The target is dihydroneopterin aldolase from Alphaproteobacteria.

Target sequence: MAGFTLLRMSRFVADSRTLLVQGLEVECLIGVHRHERSSVQRVLVDVELEVEPNRHGDDLNCVVSYEDVVTAVRRLAADGHIQLVETLADRVATCCLSFDSAVSVNVTVLKPDVLPDAAALGVRVRQTR

Starting nanobody, numbered sequentially along the chain: QVQLQESGGGLVQAGGSLRLSCAASGRPVSDFSMGWYRQAPGKERELVATITRSGGTIYADSVRGRFTIARDNAKNTVYLQMNSLNPEDTAVYYCNALLIYRGRSRVDLYWGQGTQVTVSS

Predicted complex (target, then binder):
């Protein structure tokens, strides 16, 4: 029982951990049309960042902070005019993979105000370390 | 009024080290996420390193392991320690401060005027 119990307990340790930022609203100068160069739009950003699971001991220094992810997204969205939603998504994904424990990331960038009869248009990108 | 002043740039031989400083005025640096960007001739400005209010750091892959960002709240200054420099690190380096407002999607970005770093072979 003791050996089987230890094996059973170890098999219940998380195999992966995914940090989520969902529906983050930012203001962004984005798009290829001339009016989009001077007028901000609402943009919704999702981040799903897979990290190596570790024992964190309830210690913030042992995990990737979603506040740091949010800060990175806001910084990238605010950095001048961006032509393509793909560019913002790629920049966010690349930045997220800079965290030491990052394994992979999915980034979704949506423009919810483009078409009156669609909830949103955009792209999703996946990058792996 | 928030102002950022970079210093510490110059000419250095490949393999050498340099420390850039960014002195802030108008607000404590602890209010910001601070960052360093660089722009080489003919290239777009790129993010080099950031440090968040909580102390989390992000580095571009091209500088990871060689550059270190640090904040000194007592001196209201952010540093970029650059080791193992190579000619591809030649650029104008800019300090940047990001102010995030609680409950708002808008942010403010503040930029310094830049300091030149030149790495000779």
């Amino acid at each position: 029982m003791a050996g089987f119990t230890l094996l059973r307990m170890s098999r219940f340790v998380a195999d992966s951990r995914t940090l989520l930022v969902q529906g983050l609203e930012v203001e962004c100068l984005i798009g290829v049309h001339r009016h989009e160069r001077s007028s901000v739009q609402r943009v919704l950003v999702d981040v799903e960042l897979e990290v190596e699971p570790n024992r964190h001991g309830d210690d913030l220094n042992c995990v990737v902070s979603y506040e740091d992810v949010v800060t990175a997204v806001r910084r990238l969205a605010a950095d001048g005019h961006i032509q393509l939603v793909e560019t913002l998504a790629d920049r966010v994904a690349t930045c997220c993979l800079s965290f030491d424990s990052a394994v992979s990331v999915n980034v979704t960038v949506l423009k919810p105000d483009v078409l009156p009869d669609a909830a949103a248009l955009g792209v999703r990108v996946r990058q792996t370390r | 009024q928030v102002q950022l002043q970079e210093s510490g740039g110059g000419l250095v031989q490949a393999g050498g080290s340099l420390r850039l400083s960014c002195a802030a005025s108008g607000r404590p640096v602890s209010d910001f996420s601070m960052g360093w960007y660089r722009q080489a001739p003919g290239k777009e400005r790129e993010l080099v390193a950031t440090i968040t209010r909580s102390g989390g750091t992000i580095y571009a892959d091209s500088v990871r392991g060689r550059f270190t960002i640090a904040r000194d709240n007592a001196k209201n200054t952010v540093y970029l320690q650059m080791n193992s420099l190579n000619p591809e690190d030649t650029a104008v380096y800019y300090c940047n401060a990001l102010l995030i407002y609680r409950g708002r999607s808008r942010v403010d970005l503040y930029w310094g005027q830049g300091t030149q770093v030149t790495v000779s072979s």

All structures and effects described here come from computational prediction, and none has been measured in an experiment.

## Variant 1: I100E

With I100E in CDR3, predicted affinity is higher than for the starting design. The binder's Ile100 packs against the helical target residues Thr71 and Arg74. Glutamate keeps that packing and adds a hydrogen bond to Thr71 and a salt bridge to Arg74. These polar interactions appear to outweigh the loss of a backbone hydrogen bond from the binder's Ser105 to Arg74. This variant becomes the baseline.

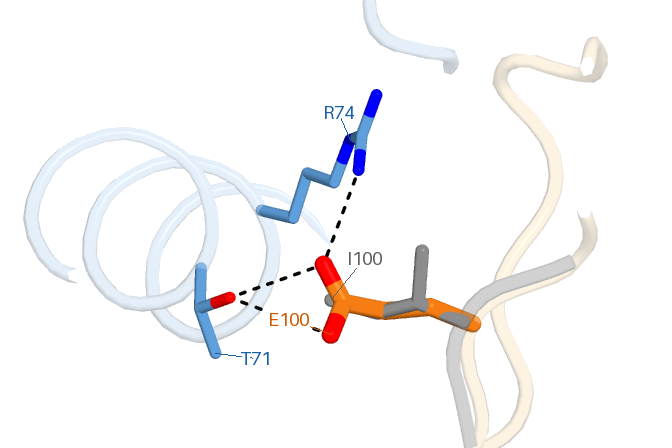
I100E beside target Thr71 and Arg74, with the old side chain in gray, the new one in orange and target residues in blue. Here and below, any dashes link polar atoms that lie close in one sampled model; the text counts only contacts that most of the models share.

## Variant 2: G56E

G56E, in CDR2, is predicted to destabilize the complex. The binder's Gly56 only grazes the target's Asp68. Glutamate packs against Asp68 and the target's Phe99, but in doing so it brings negative charges together, a likely source of repulsion. The binder's Thr52 and Ser105 also lose packing against target Thr71 and Val26, respectively. Gly56 stays.

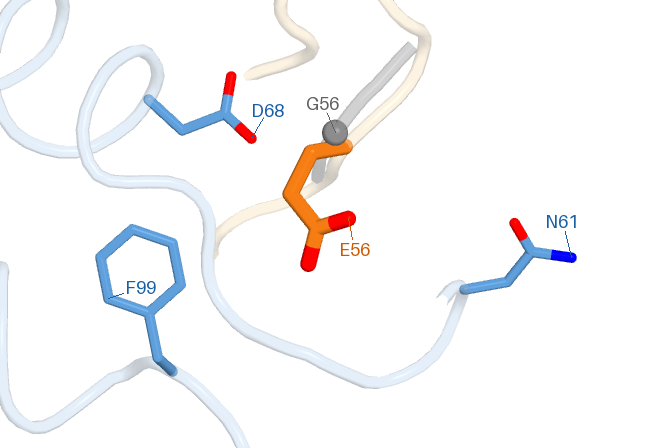
G56E with target Asn61, Asp68 and Phe99.

## Variant 3: G35Y

The CDR1 substitution G35Y leaves predicted binding greatly reduced. Gly35 lies at the edge of contact with the target's helical Arg75. Tyrosine packs on this arginine, and the binder's Tyr37 gains a hydrogen bond to it, but the binder's Ser33 loses its hydrogen bonds to Arg75 and Thr50 loses its packing there. The ring probably crowds an arrangement that already suits the arginine. The baseline keeps Gly35.

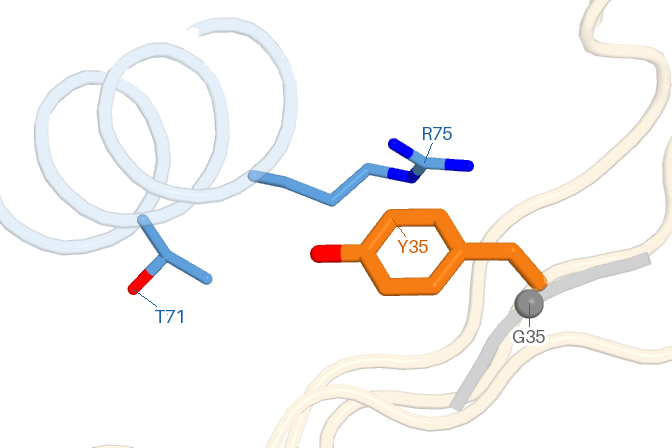
G35Y with target Thr71 and Arg75.

## Variant 4: Y59S

Predicted binding is essentially unchanged by Y59S in CDR2. Tyr59 makes only marginal contact with the target's Ser98, whereas the serine forms a backbone hydrogen bond to it. Elsewhere, the binder's Leu47 gains packing on target Arg75, and its Ile58 loses packing on target Cys95. These small changes seem to balance, and the substitution is not retained.

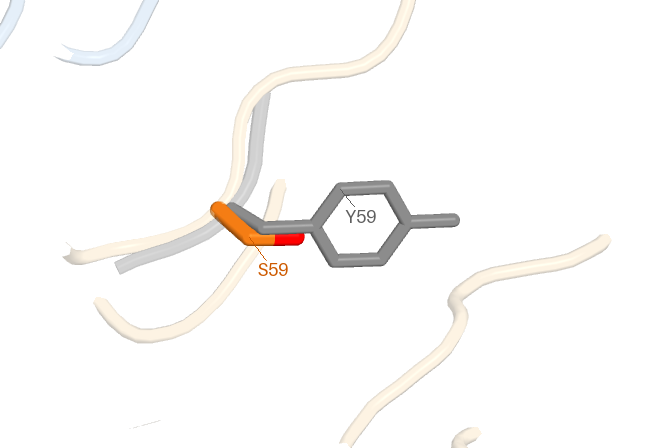
Y59S, with no target residue near enough to be drawn.

## Variant 5: G35D

For G35D, predicted affinity is much lower. Unlike glycine, aspartate packs against the target's Arg75 and forms a salt bridge with it. However, the binder's Thr50, Thr52 and Ile58 lose packing on target Arg75, Thr71 and Cys95, respectively, although some new packing appears nearby. Even a short, oppositely charged side chain apparently disturbs the fit here. The baseline is kept.

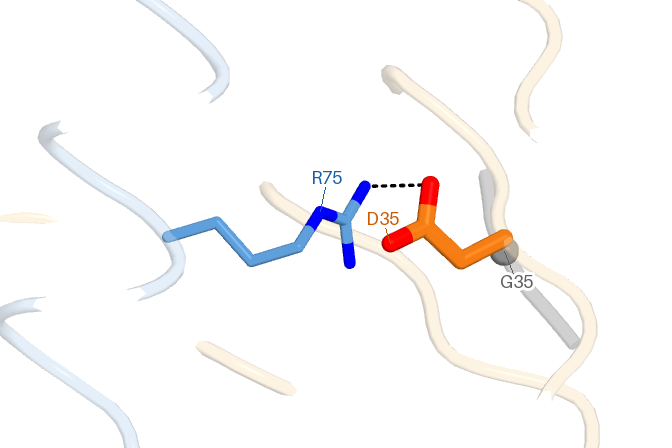
G35D with target Arg75.

## Variant 6: T52Y

T52Y, in CDR2, is predicted to stabilize the complex. Thr52 hydrogen-bonds to the target's Asp68 and packs against Asp68 and Thr71. Tyrosine gives up the hydrogen bond but extends the packing to target Ala72 and Phe99. Its broad ring, spanning the helix and a loop phenylalanine, plausibly buries enough surface to repay that loss and some forfeited packing elsewhere. T52Y joins I100E in the baseline.

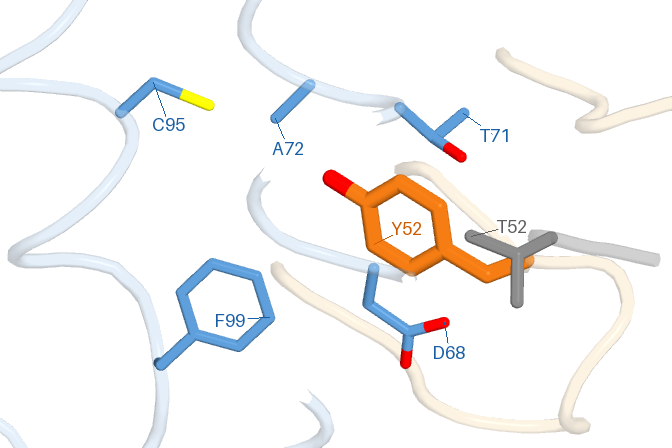
T52Y with target Asp68, Thr71, Ala72, Cys95 and Phe99.

## Variant 7: L98G

Predicted binding is sharply reduced by L98G in CDR3. In the baseline, the binder's Leu98 rests against the target's Thr71 and Arg75. The glycine variant has no reliably modelled binding position, so its contacts cannot be assigned. Removing the side chain may both leave a gap against the helix and loosen CDR3. Leu98 is retained.

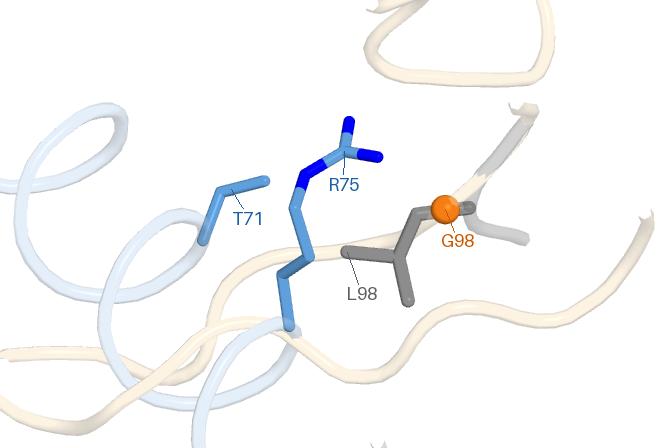
L98G, overlaid on the baseline pose, with target Thr71 and Arg75.

## Variant 8: Y59L

Y59L leaves predicted affinity about where it was. Leucine, like tyrosine, only brushes the target's Ser98. The binder's Ser105 gains packing on target Glu25, while its Leu109 loses packing on target Asp79. Together with Y59S, this suggests that the side chain at position 59 contributes little. Tyr59 remains in the baseline.

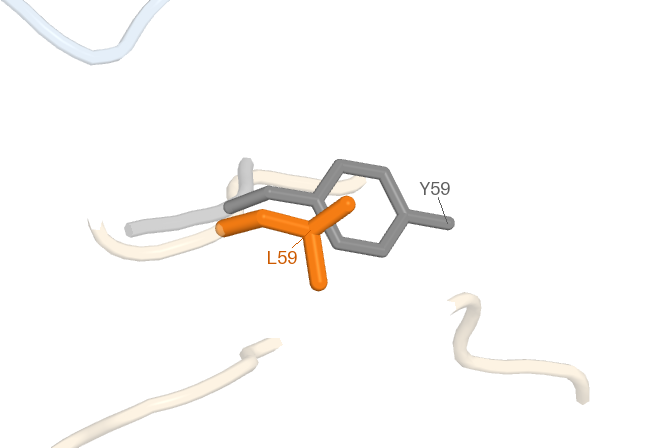
Y59L, which has no target residue within drawing range.

## Variant 9: I58T

Predicted binding is improved with I58T in CDR2. Isoleucine and threonine both pack against the target's Ser98 and Phe99. Elsewhere, the binder's Leu47 gains packing on target Arg75, and its Leu109 loses packing on target Asp79. A smaller, more polar residue may sit more easily beside Ser98, but the contacts do not clearly explain the gain. The baseline now carries I100E, T52Y and I58T.

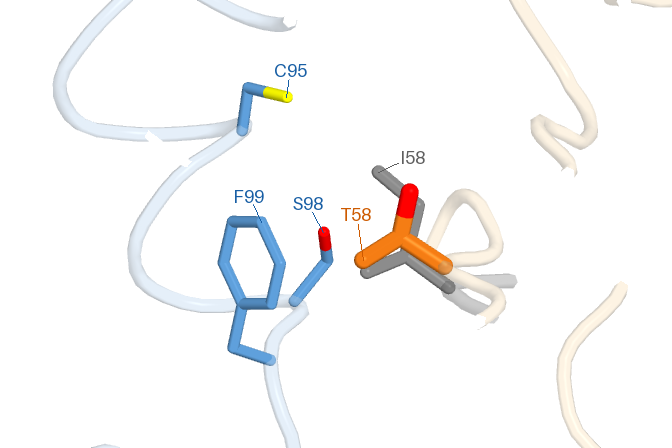
I58T with target Cys95, Ser98 and Phe99.

## Variant 10: V107A

V107A, in CDR3, has no appreciable effect on predicted binding. Val107 packs on the target's Arg74, whereas the shorter alanine scarcely reaches Arg74 or Ala78. Possibly in compensation, the binder's Leu98 gains packing on target Thr71 and Arg74, and its Ser105 forms a main-chain hydrogen bond with target Glu27. The substitution is not carried forward.

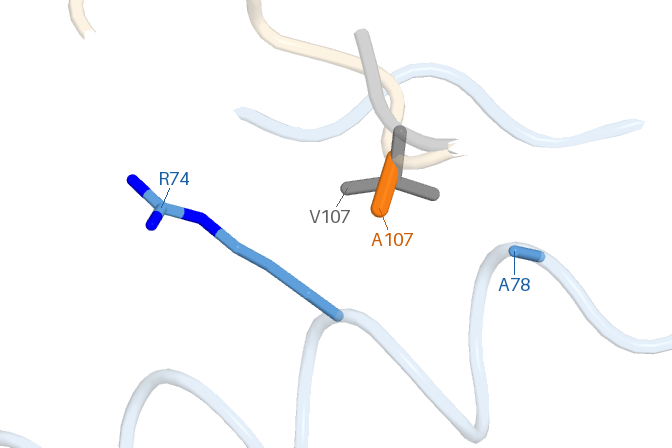
V107A with target Arg74 and Ala78.

## Variant 11: S105R

With S105R in CDR3, predicted affinity is much the same. Ser105 packs against Glu25 on a target strand. Arginine forms a salt bridge with Glu25 and also reaches target Val26, Glu27 and Arg42. The cost of ordering and desolvating a long, charged side chain may cancel these additions. The baseline keeps Ser105.

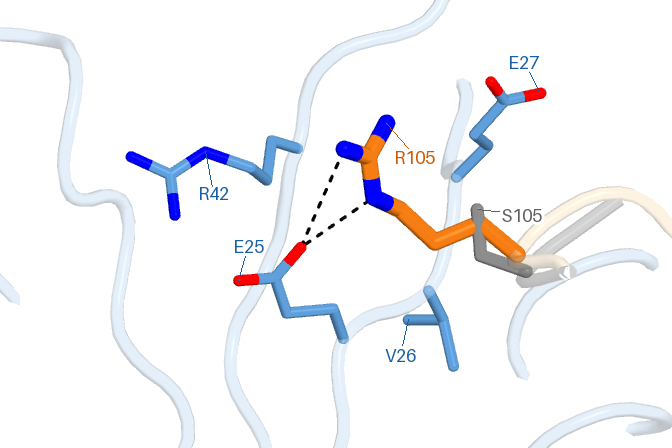
S105R with target Glu25, Val26, Glu27 and Arg42.

## Variant 12: N96Y

N96Y, at the base of CDR3, is predicted to destabilize the complex severely. The binder's Asn96 hydrogen-bonds to the target's Arg75. With tyrosine, the nanobody cannot be placed on the target with confidence. The ring is probably too large to take over the role of the compact amide beside the arginine. Asn96 stays.

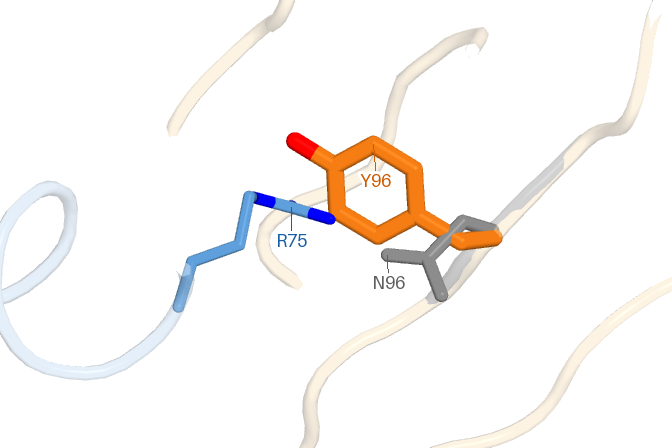
N96Y, overlaid on the baseline pose, with target Arg75.

## Variant 13: G35E

Predicted affinity is lower with G35E. Glutamate adds packing and a salt bridge to the target's Arg75, and the binder's Tyr37 gains a hydrogen bond to the same residue. In exchange, the binder's Ser33 loses its hydrogen bonds to Arg75, and Leu47 loses its packing there. As with tyrosine and aspartate, a side chain here seems to displace more useful interactions than it supplies. Gly35 is retained.

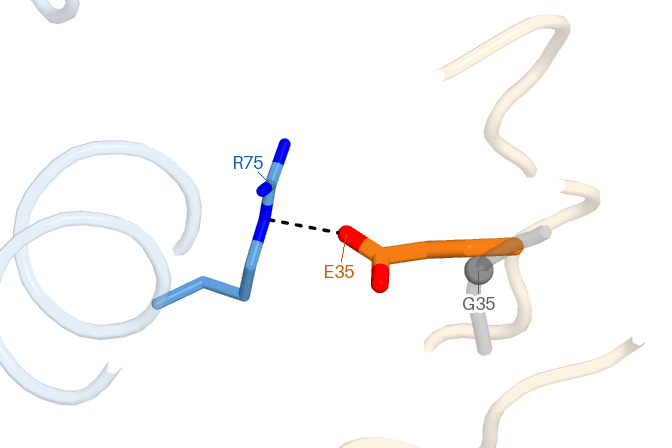
G35E with target Arg75.

## Variant 14: R104K

The CDR3 substitution R104K leaves predicted binding effectively unaltered. Arginine and lysine are both positively charged, and each makes only glancing contact with the target's Arg74. The binder's Leu98 gains packing on target Thr71. Position 104 appears peripheral enough to tolerate this conservative exchange, which is not adopted.

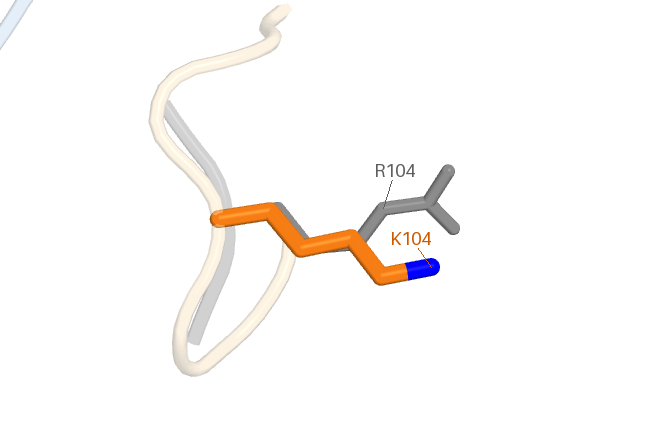
R104K, with no target residue close enough to show.

## Variant 15: E100L

For E100L, predicted binding is strongly reduced. The binder's Glu100 packs on the target's Thr71 and Arg74, with a hydrogen bond to the former and a salt bridge to the latter. Leucine keeps only the packing on Arg74, and the nanobody shifts on the target. Since glutamate also outperforms isoleucine, its polar interactions probably help to anchor CDR3. Glu100 remains.

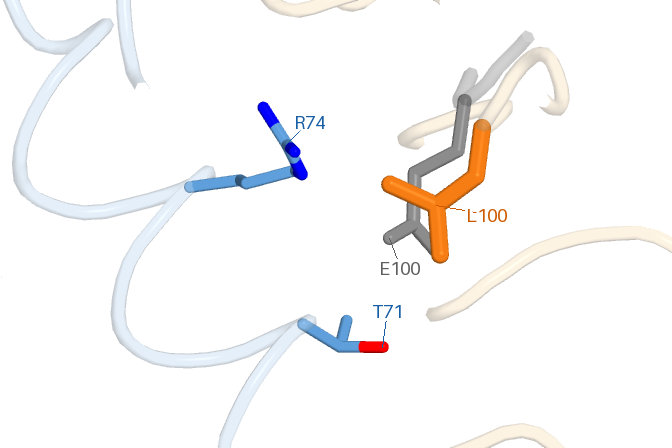
E100L with target Thr71 and Arg74.

## Variant 16: Y52V

Y52V results in far lower predicted affinity. The binder's Tyr52 covers target Asp68, Thr71, Ala72 and Phe99, whereas valine reaches only Thr71. The binder's Thr58 also loses packing on target Ser98. Valine offers neither the reach of tyrosine nor the hydrogen bond of the original threonine, which likely accounts for the drop. The baseline keeps Tyr52.

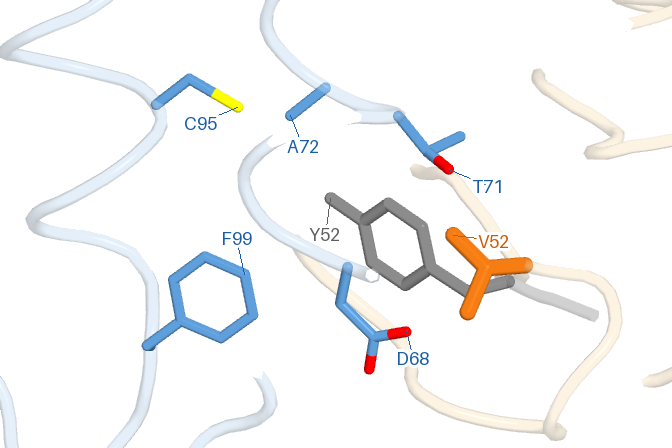
Y52V with target Asp68, Thr71, Ala72, Cys95 and Phe99.

## Final design and target preferences

The best design combines T52Y, I58T and I100E. Its predicted affinity is much higher than that of the starting nanobody, and its interface is modelled with confidence.

Final sequence: QVQLQESGGGLVQAGGSLRLSCAASGRPVSDFSMGWYRQAPGKERELVATIYRSGGTTYADSVRGRFTIARDNAKNTVYLQMNSLNPEDTAVYYCNALLEYRGRSRVDLYWGQGTQVTVSS

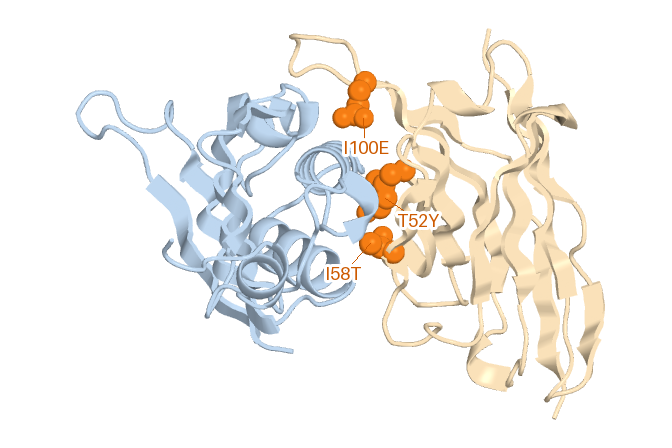
The final complex, with the target in pale blue, the binder in pale orange and the substituted side chains as orange spheres.

The predictions favor a binder that grips the target's helical surface from Asp68 to Ala78 and extends to Ser98 and Phe99. They prefer an acidic side chain at binder position 100, facing Thr71 and Arg74, and a large aromatic one at 52, reaching from the helix to Phe99. Threonine is preferred to isoleucine at 58. Around target Arg75, they favor keeping the binder's hydrogen-bonding Ser33 and Asn96, the nonpolar Leu98, and the space left by Gly35.

The predictions disfavor adding a side chain at binder position 35, even one that forms a salt bridge, and placing a negative charge at 56, beside target Asp68. They also argue against bulk at 96, glycine at 98, valine at 52 and aliphatic residues at 100. Binder positions 59, 104, 105 and 107 tolerate the substitutions tried, with no predicted benefit.